User: The target is a transposase family protein from Hugenholtzia roseola.

Target sequence: MDFSLFISQMQDPRRRVGQRYPFDAMMWMIFLSIACGYESSRKMASFCKAQEDLFVRHFKLKHGVPSHVTFHSLLFHLNSHLFCDAF

Starting nanobody, numbered sequentially along the chain: QVQLVESGGGLVQAGGSLRLSCAASRRELVYYDRAWFRQAPGKEREFVAKISVDGRFTTYGDSVKGRFTISRDNAEYLVYLQMDSLKPEDTAVYYCAAMRPFLEEVSESLYAYWGQGTQVTVSS

Predicted complex (target, then binder):
Amino acid sequence: MDFSLFISQMQDPRRRVGQRYPFDAMMWMIFLSIACGYESSRKMASFCKAQEDLFVRHFKLKHGVPSHVTFHSLLFHLNSHLFCDAF
Amino acid sequence: QVQLVESGGGLVQAGGSLRLSCAASRRELVYYDRAWFRQAPGKEREFVAKISVDGRFTTYGDSVKGRFTISRDNAEYLVYLQMDSLKPEDTAVYYCAAMRPFLEEVSESLYAYWGQGTQVTVSS
């Protein structure tokens, strides 16, 4: 399964417009950070900040790269979404 | 049960100031965008202010812009609304709310958790 297809299946279908950070861009930034050995939200934010011009241009980010709190919040909500239904 | 609790409401003279607080009973609510809404008698609920999970992005309703300031303290599970230069038309029940993050929209239908409200009355 293509990673891009996986991300699109996880995207909230009700909230495609007005996203502060596009969901697929956030998932790609998380994936690329982990692939490069940056596995915490603080390290993800640092990795993306060091390459900010690249990420902003490629993903057309209006607000720069996400902060570590933003990465943590996304990971929290993905975890909650994926696992809360199991309980 | 109740996951958001507002406090700090009361009676104040026009031109005065109040600070509302919203306490989250669960720590996971720090990972939500937080907002204030208000509802005056006989009117529909009105958006007041919104703040992103990391505090970087704030949005204000037109009627309060420049007078109200939203802030958050995630270490204490608190969100504040500083209301300055209060007017009689600011009289309402103020509600704190939480929604999943990353959206710029302010529609009340997007908010998953709501407090019970605190009354603010501004006398002329």

Expert: All structures and outcomes here are computed predictions, with nothing measured in a lab.

User: What does Asp33His/Asp54His/Arg56Glu/Leu110Gly do to the nanobody?

Expert: Binder Asp33 forms a salt bridge with target Arg20. Asp54 hydrogen-bonds to target Ser67 and Thr70, Arg56 bonds to target Tyr21 and the His63 and Val65 backbones, and Leu110 grazes target Arg15. The mutant is predicted to impair binding, so the starting design remains the reference. No reliable pose emerges. Lost polar contacts may be responsible, but no replacement can be singled out.

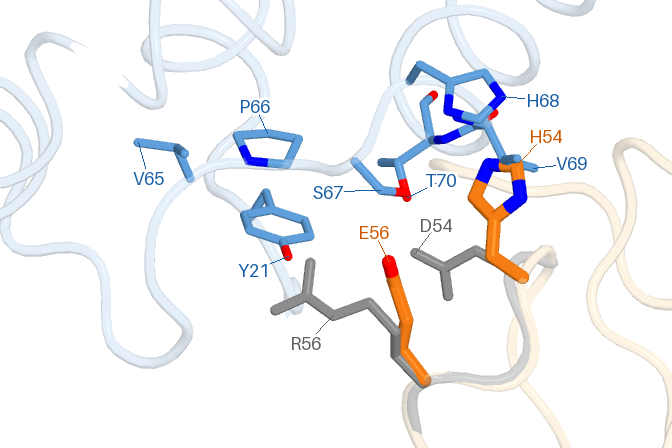
Asp54His/Arg56Glu overlaid on the reference pose, with old side chains gray, new ones orange, and target residues, including Tyr21, Ser67 and Thr70, blue. The close-ups each come from a single predicted structure, whose polar contacts are dashed; the description keeps to bonds found in a majority of the models.

User: What about Leu103Arg/Glu104Asp/Glu105Asp/Ala112Tyr in CDR3?

Expert: Leu103 rests against target Arg15 and Gln19, Glu104 meets target Gly18, Arg20 and His63, and Glu105 pairs with target Arg15. Ala112 has no lasting contact. This mutant comes out ahead in the prediction and becomes the reference. Arg103 bonds to the target backbone at Arg15 and Val17, as Tyr112 does at Asp85. Asp104 gains a salt bridge to target Arg20, while Asp105 loses its pairing. Together, the new bonds may outweigh that loss.

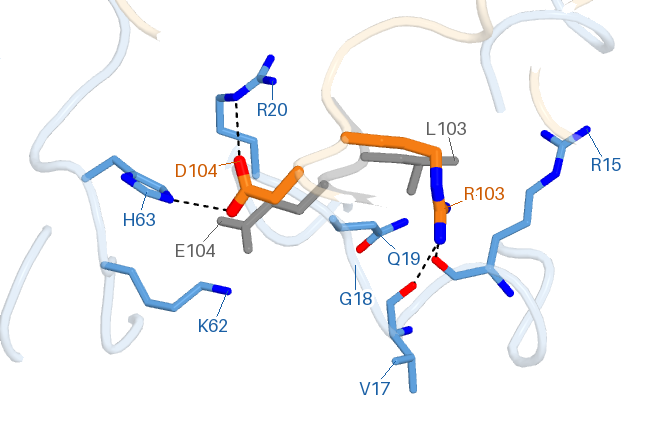
Leu103Arg/Glu104Asp beside target Arg15, Val17 and Arg20.

User: And Phe57Glu?

Expert: Phe57, in CDR2, lies against target Arg20 and His63. Predicted affinity decreases sharply, and the binder cannot be placed reliably. This patch seems to need a broad aromatic face more than an opposite charge.

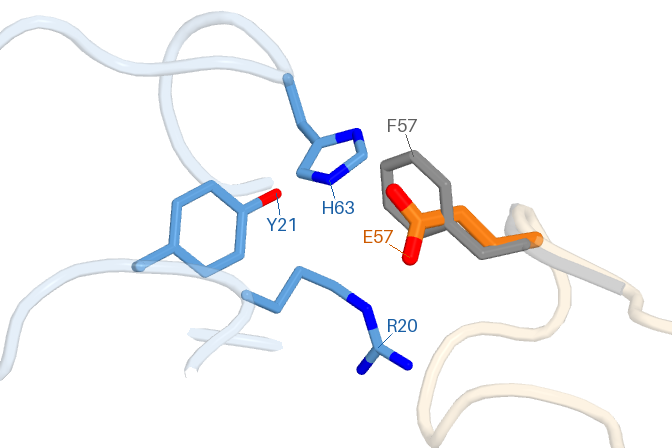
Phe57Glu overlaid on the reference pose near target Arg20, Tyr21 and His63.

User: How does Arg56Asp fare?

Expert: Arg56 hydrogen-bonds to the backbone of target His63. The replacement brings a large predicted loss and leaves the pose uncertain. Aspartate is shorter and cannot donate a hydrogen bond to a backbone carbonyl, which probably matters here.

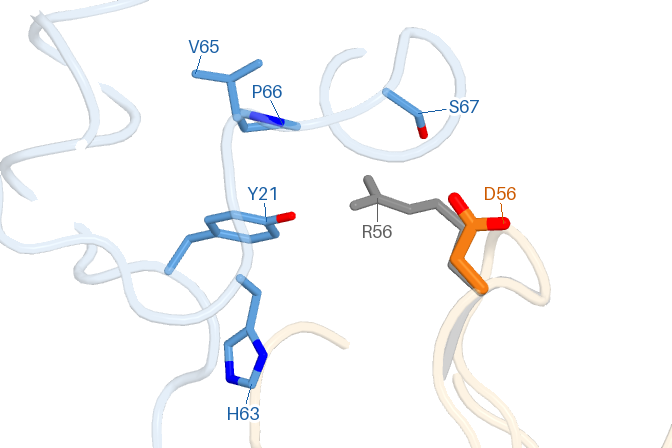
Arg56Asp near target Tyr21, His63 and Val65.

User: What happens with Tyr111Val?

Expert: Tyr111, in CDR3, has no persistent target contact. Valine is predicted to stabilize the complex and is carried forward. It makes no lasting contact either, so the contacts do not explain the gain.

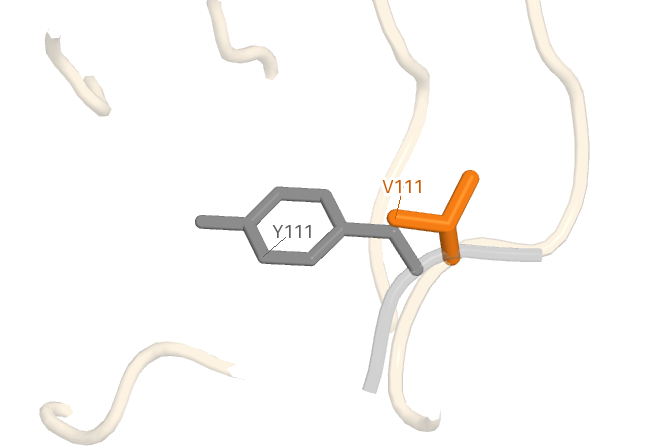
Tyr111Val, with no target residue close enough to draw.

User: And Glu28Asp/Arg100Leu/Asp104Glu/Asp105Glu?

Expert: Glu28 touches target Phe76, while Arg100 sits near target Arg15 and bonds to the Asp85 backbone. Asp104 pairs with target Arg20 and Lys62 and bonds to His63, and Asp105 brushes target Gly18. The mutant comes out behind in the prediction and is dropped. Asp28 and Glu105 keep similar contacts, and Leu100 meets target Leu82, Asp85 and Ala86. Glu104 loses target Lys62 and His63, a possible cause that this combination cannot isolate.

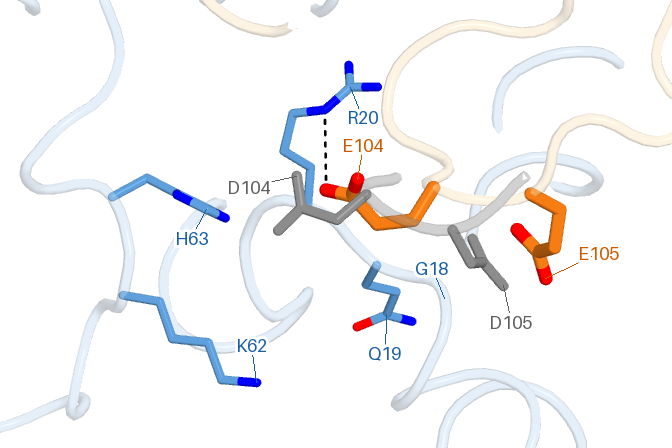
Asp104Glu/Asp105Glu near target Gly18, Arg20, Lys62 and His63.

User: What of Glu28Leu/Tyr31Leu/Arg100Phe/Arg103Lys?

Expert: In CDR1, Glu28 touches target Phe76, and Tyr31 covers His72, Ser73, Phe76 and His77 on that helix. Arg100 and Arg103 bond to the target backbone at Asp85 and Arg15, respectively. The set is predicted to destabilize the complex severely. Both leucines still meet the helix, Lys103 keeps the backbone bond, and Phe100 reaches target Phe6, Gln9 and Met10. However, binder Asp104 loses its bond to target His63. That or the missing tyrosine ring may contribute.

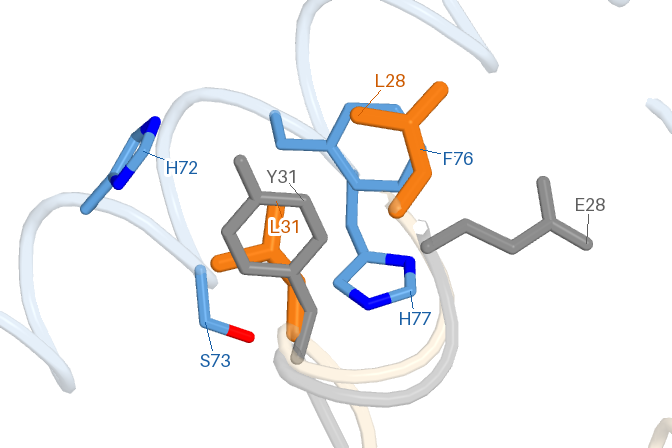
Tyr31Leu/Glu28Leu against target His72, Ser73, Phe76 and His77.

User: What does Arg34Met do?

Expert: Arg34, in CDR1, makes no sustained contact with the target. The result is a predicted loss. Methionine does not engage the target either, leaving the cause unclear.

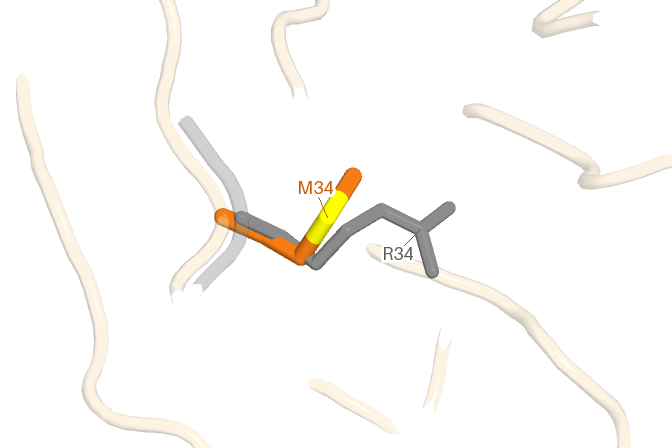
Arg34Met, with no target residue within drawing range.

User: And Tyr31His?

Expert: Tyr31 lies along the target helix from His72 to His77. Histidine is predicted to impair binding greatly, and no dependable pose remains. Its smaller, more polar ring probably covers this surface less well.

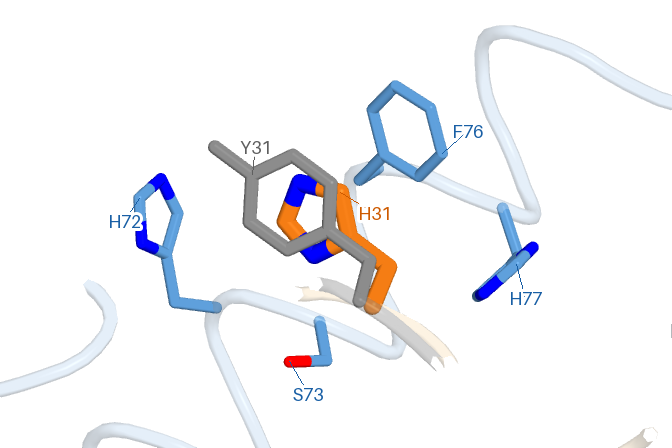
Tyr31His overlaid on the reference pose beside target His72, Ser73, Phe76 and His77.

User: What about Arg100Leu alone?

Expert: Arg100 bonds to the backbone of target Asp85 but sits near the like charge of target Arg15. Predicted affinity increases, making this the reference. Leu100 nestles against target Met1, Phe6, Gln9 and Met10, while binder Tyr32 gains target Met1 and binder Phe102 gains target Phe6. Nonpolar packing and less repulsion likely help. Its earlier showing may reflect the accompanying replacements, with which it packs elsewhere.

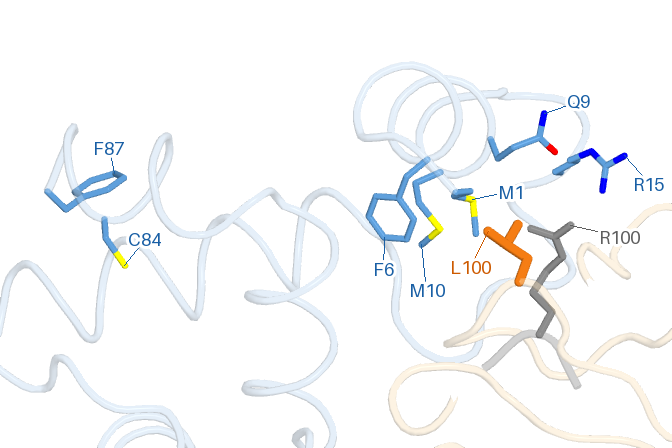
Arg100Leu among target Met1, Phe6, Gln9, Met10 and Arg15.

User: How does Val53Asn do?

Expert: Val53, in CDR2, touches target Ser73. The mutant comes out far behind in the prediction. Asn53 meets target Val69 and bonds to Thr70, but binder Tyr31 loses its packing against target His77, and contacts with target Met1 are lost. The polar side chain may shift how the binder sits.

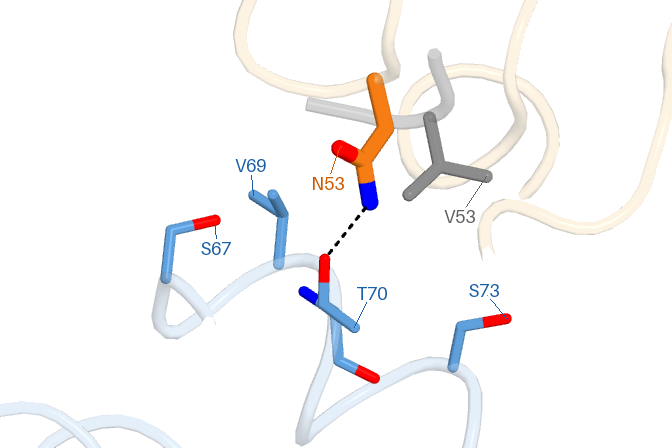
Val53Asn near target Val69, Thr70 and Ser73.

User: And Leu100Asp?

Expert: Leu100 contacts target Met1, Phe6, Gln9 and Met10. The predicted loss is large. Asp100 finds no stable partner, presumably because a short, charged side chain suits this mostly nonpolar patch poorly.

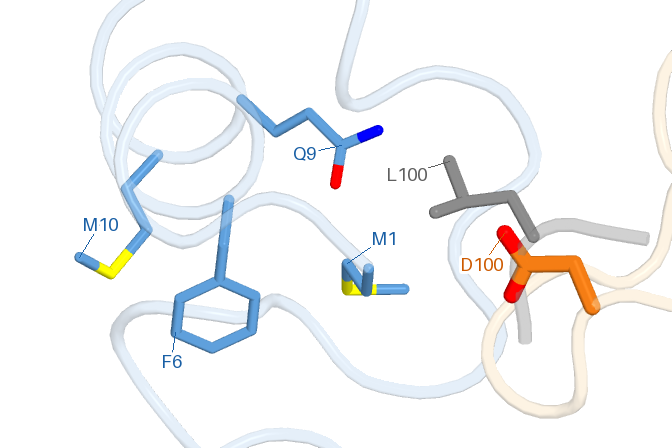
Leu100Asp beside target Met1, Phe6, Gln9 and Met10.

User: What happens with Arg103Leu?

Expert: Arg103 lies against target Arg15 and Gly18, bonding to the former's backbone despite their like charges. Predicted affinity is essentially unchanged, and the reference keeps arginine. Leu103 touches target Arg15 and Gln19 and retains the main-chain bond to target Arg20. Relief from repulsion may offset the lost hydrogen bond.

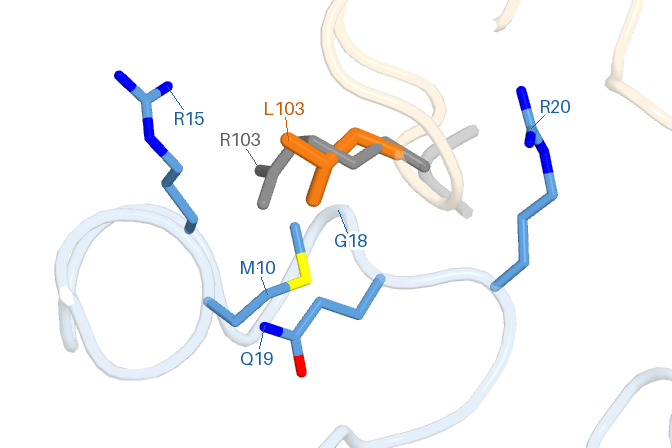
Arg103Leu near target Arg15, Gln19 and Arg20.

User: What about Asp54Leu?

Expert: Asp54 hydrogen-bonds to target Ser67 and Thr70 and touches Val69. Leucine is predicted to destabilize the complex strongly, with no trustworthy pose. Its side chain cannot accept bonds from those hydroxyls, which is the likely cost.

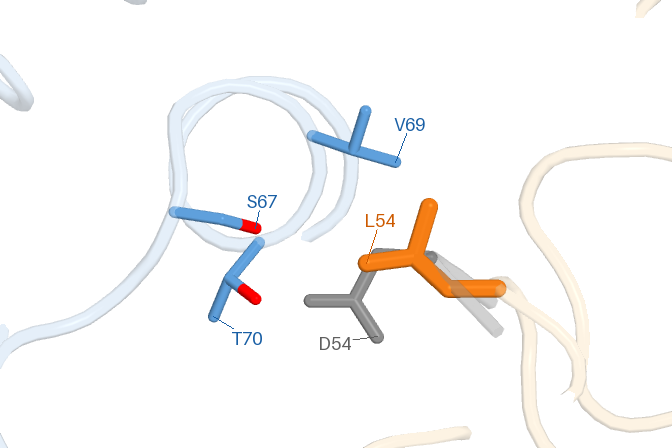
Asp54Leu beside target Ser67, Val69 and Thr70.

User: And Arg103Ser?

Expert: Arg103 still contacts target Arg15 and Gly18, with its main chain bonded to target Arg20. Serine is predicted to improve binding and joins the reference. It keeps only the main-chain bond. Binder Asp105 now pairs with target Arg15 and binder Arg56 bonds to target Tyr21 and His63, although binder Asp104 loses some contacts. Since leucine also removes the charge without a gain, small size may be what helps, perhaps by making room for the new salt bridge.

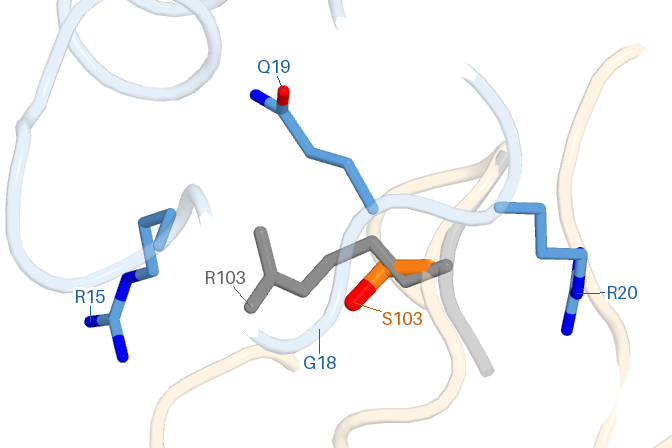
Arg103Ser near target Arg15, Gly18 and Arg20.

User: How does Pro101Met fare?

Expert: Pro101, in CDR3, rests on target His77. Predicted affinity decreases steeply. Met101 keeps that contact and adds target Phe6, but binder Phe102 loses that same partner, and binder Tyr32 and Leu100 lose contacts with target Met1. Proline's rigidity may hold the loop in shape.

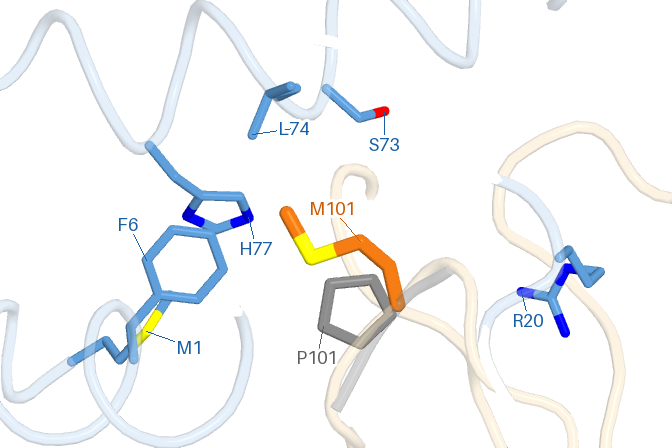
Pro101Met among target Met1, Phe6 and His77.

User: Which design is best overall, and what does this target want?

Expert: The best carries Arg100Leu/Leu103Ser/Glu104Asp/Glu105Asp/Tyr111Val/Ala112Tyr. It comes out far ahead of the start in the prediction, with a confidently modelled interface.

Its sequence is: QVQLVESGGGLVQAGGSLRLSCAASRRELVYYDRAWFRQAPGKEREFVAKISVDGRFTTYGDSVKGRFTISRDNAEYLVYLQMDSLKPEDTAVYYCAAMLPFSDDVSESLVYYWGQGTQVTVSS

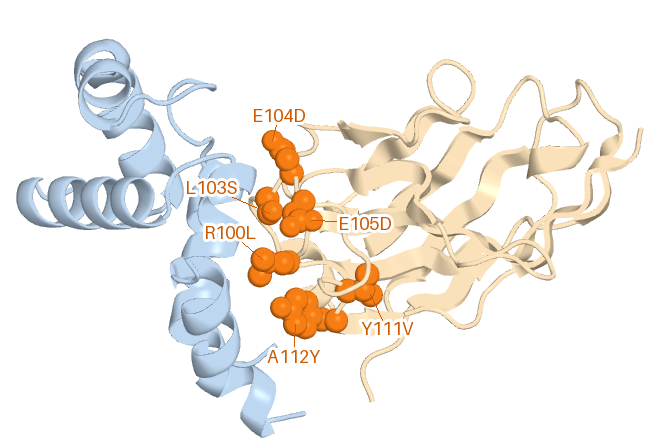
The final complex, with the target pale blue, the binder pale orange and side chains that differ from the start as orange spheres.

The predictions favor aromatic rings against the target's helices: binder Tyr31 along target His72 to His77, and binder Phe102, never replaced, among target Phe6, Met10, Met26 and Leu74. They also favor nonpolar Leu100 by the target's N-terminus, rigid Pro101 and small, nonpolar Val53.

Toward the target's loops, they favor a hydrogen-bond acceptor at binder position 54, a long donor at 56, an aromatic ring at 57 and a small residue at 103. Binder Asp33 and Asp104 pair with target Arg20, and binder Asp105 with target Arg15, though none is tested alone. Binder Arg34 and Val111 are preferred without any clear contact to explain it.

The predictions argue against acids at binder positions 56, 57 and 100, histidine at 31, asparagine at 53, leucine at 54 and methionine at 34 or 101, even where the replacement adds a contact of its own.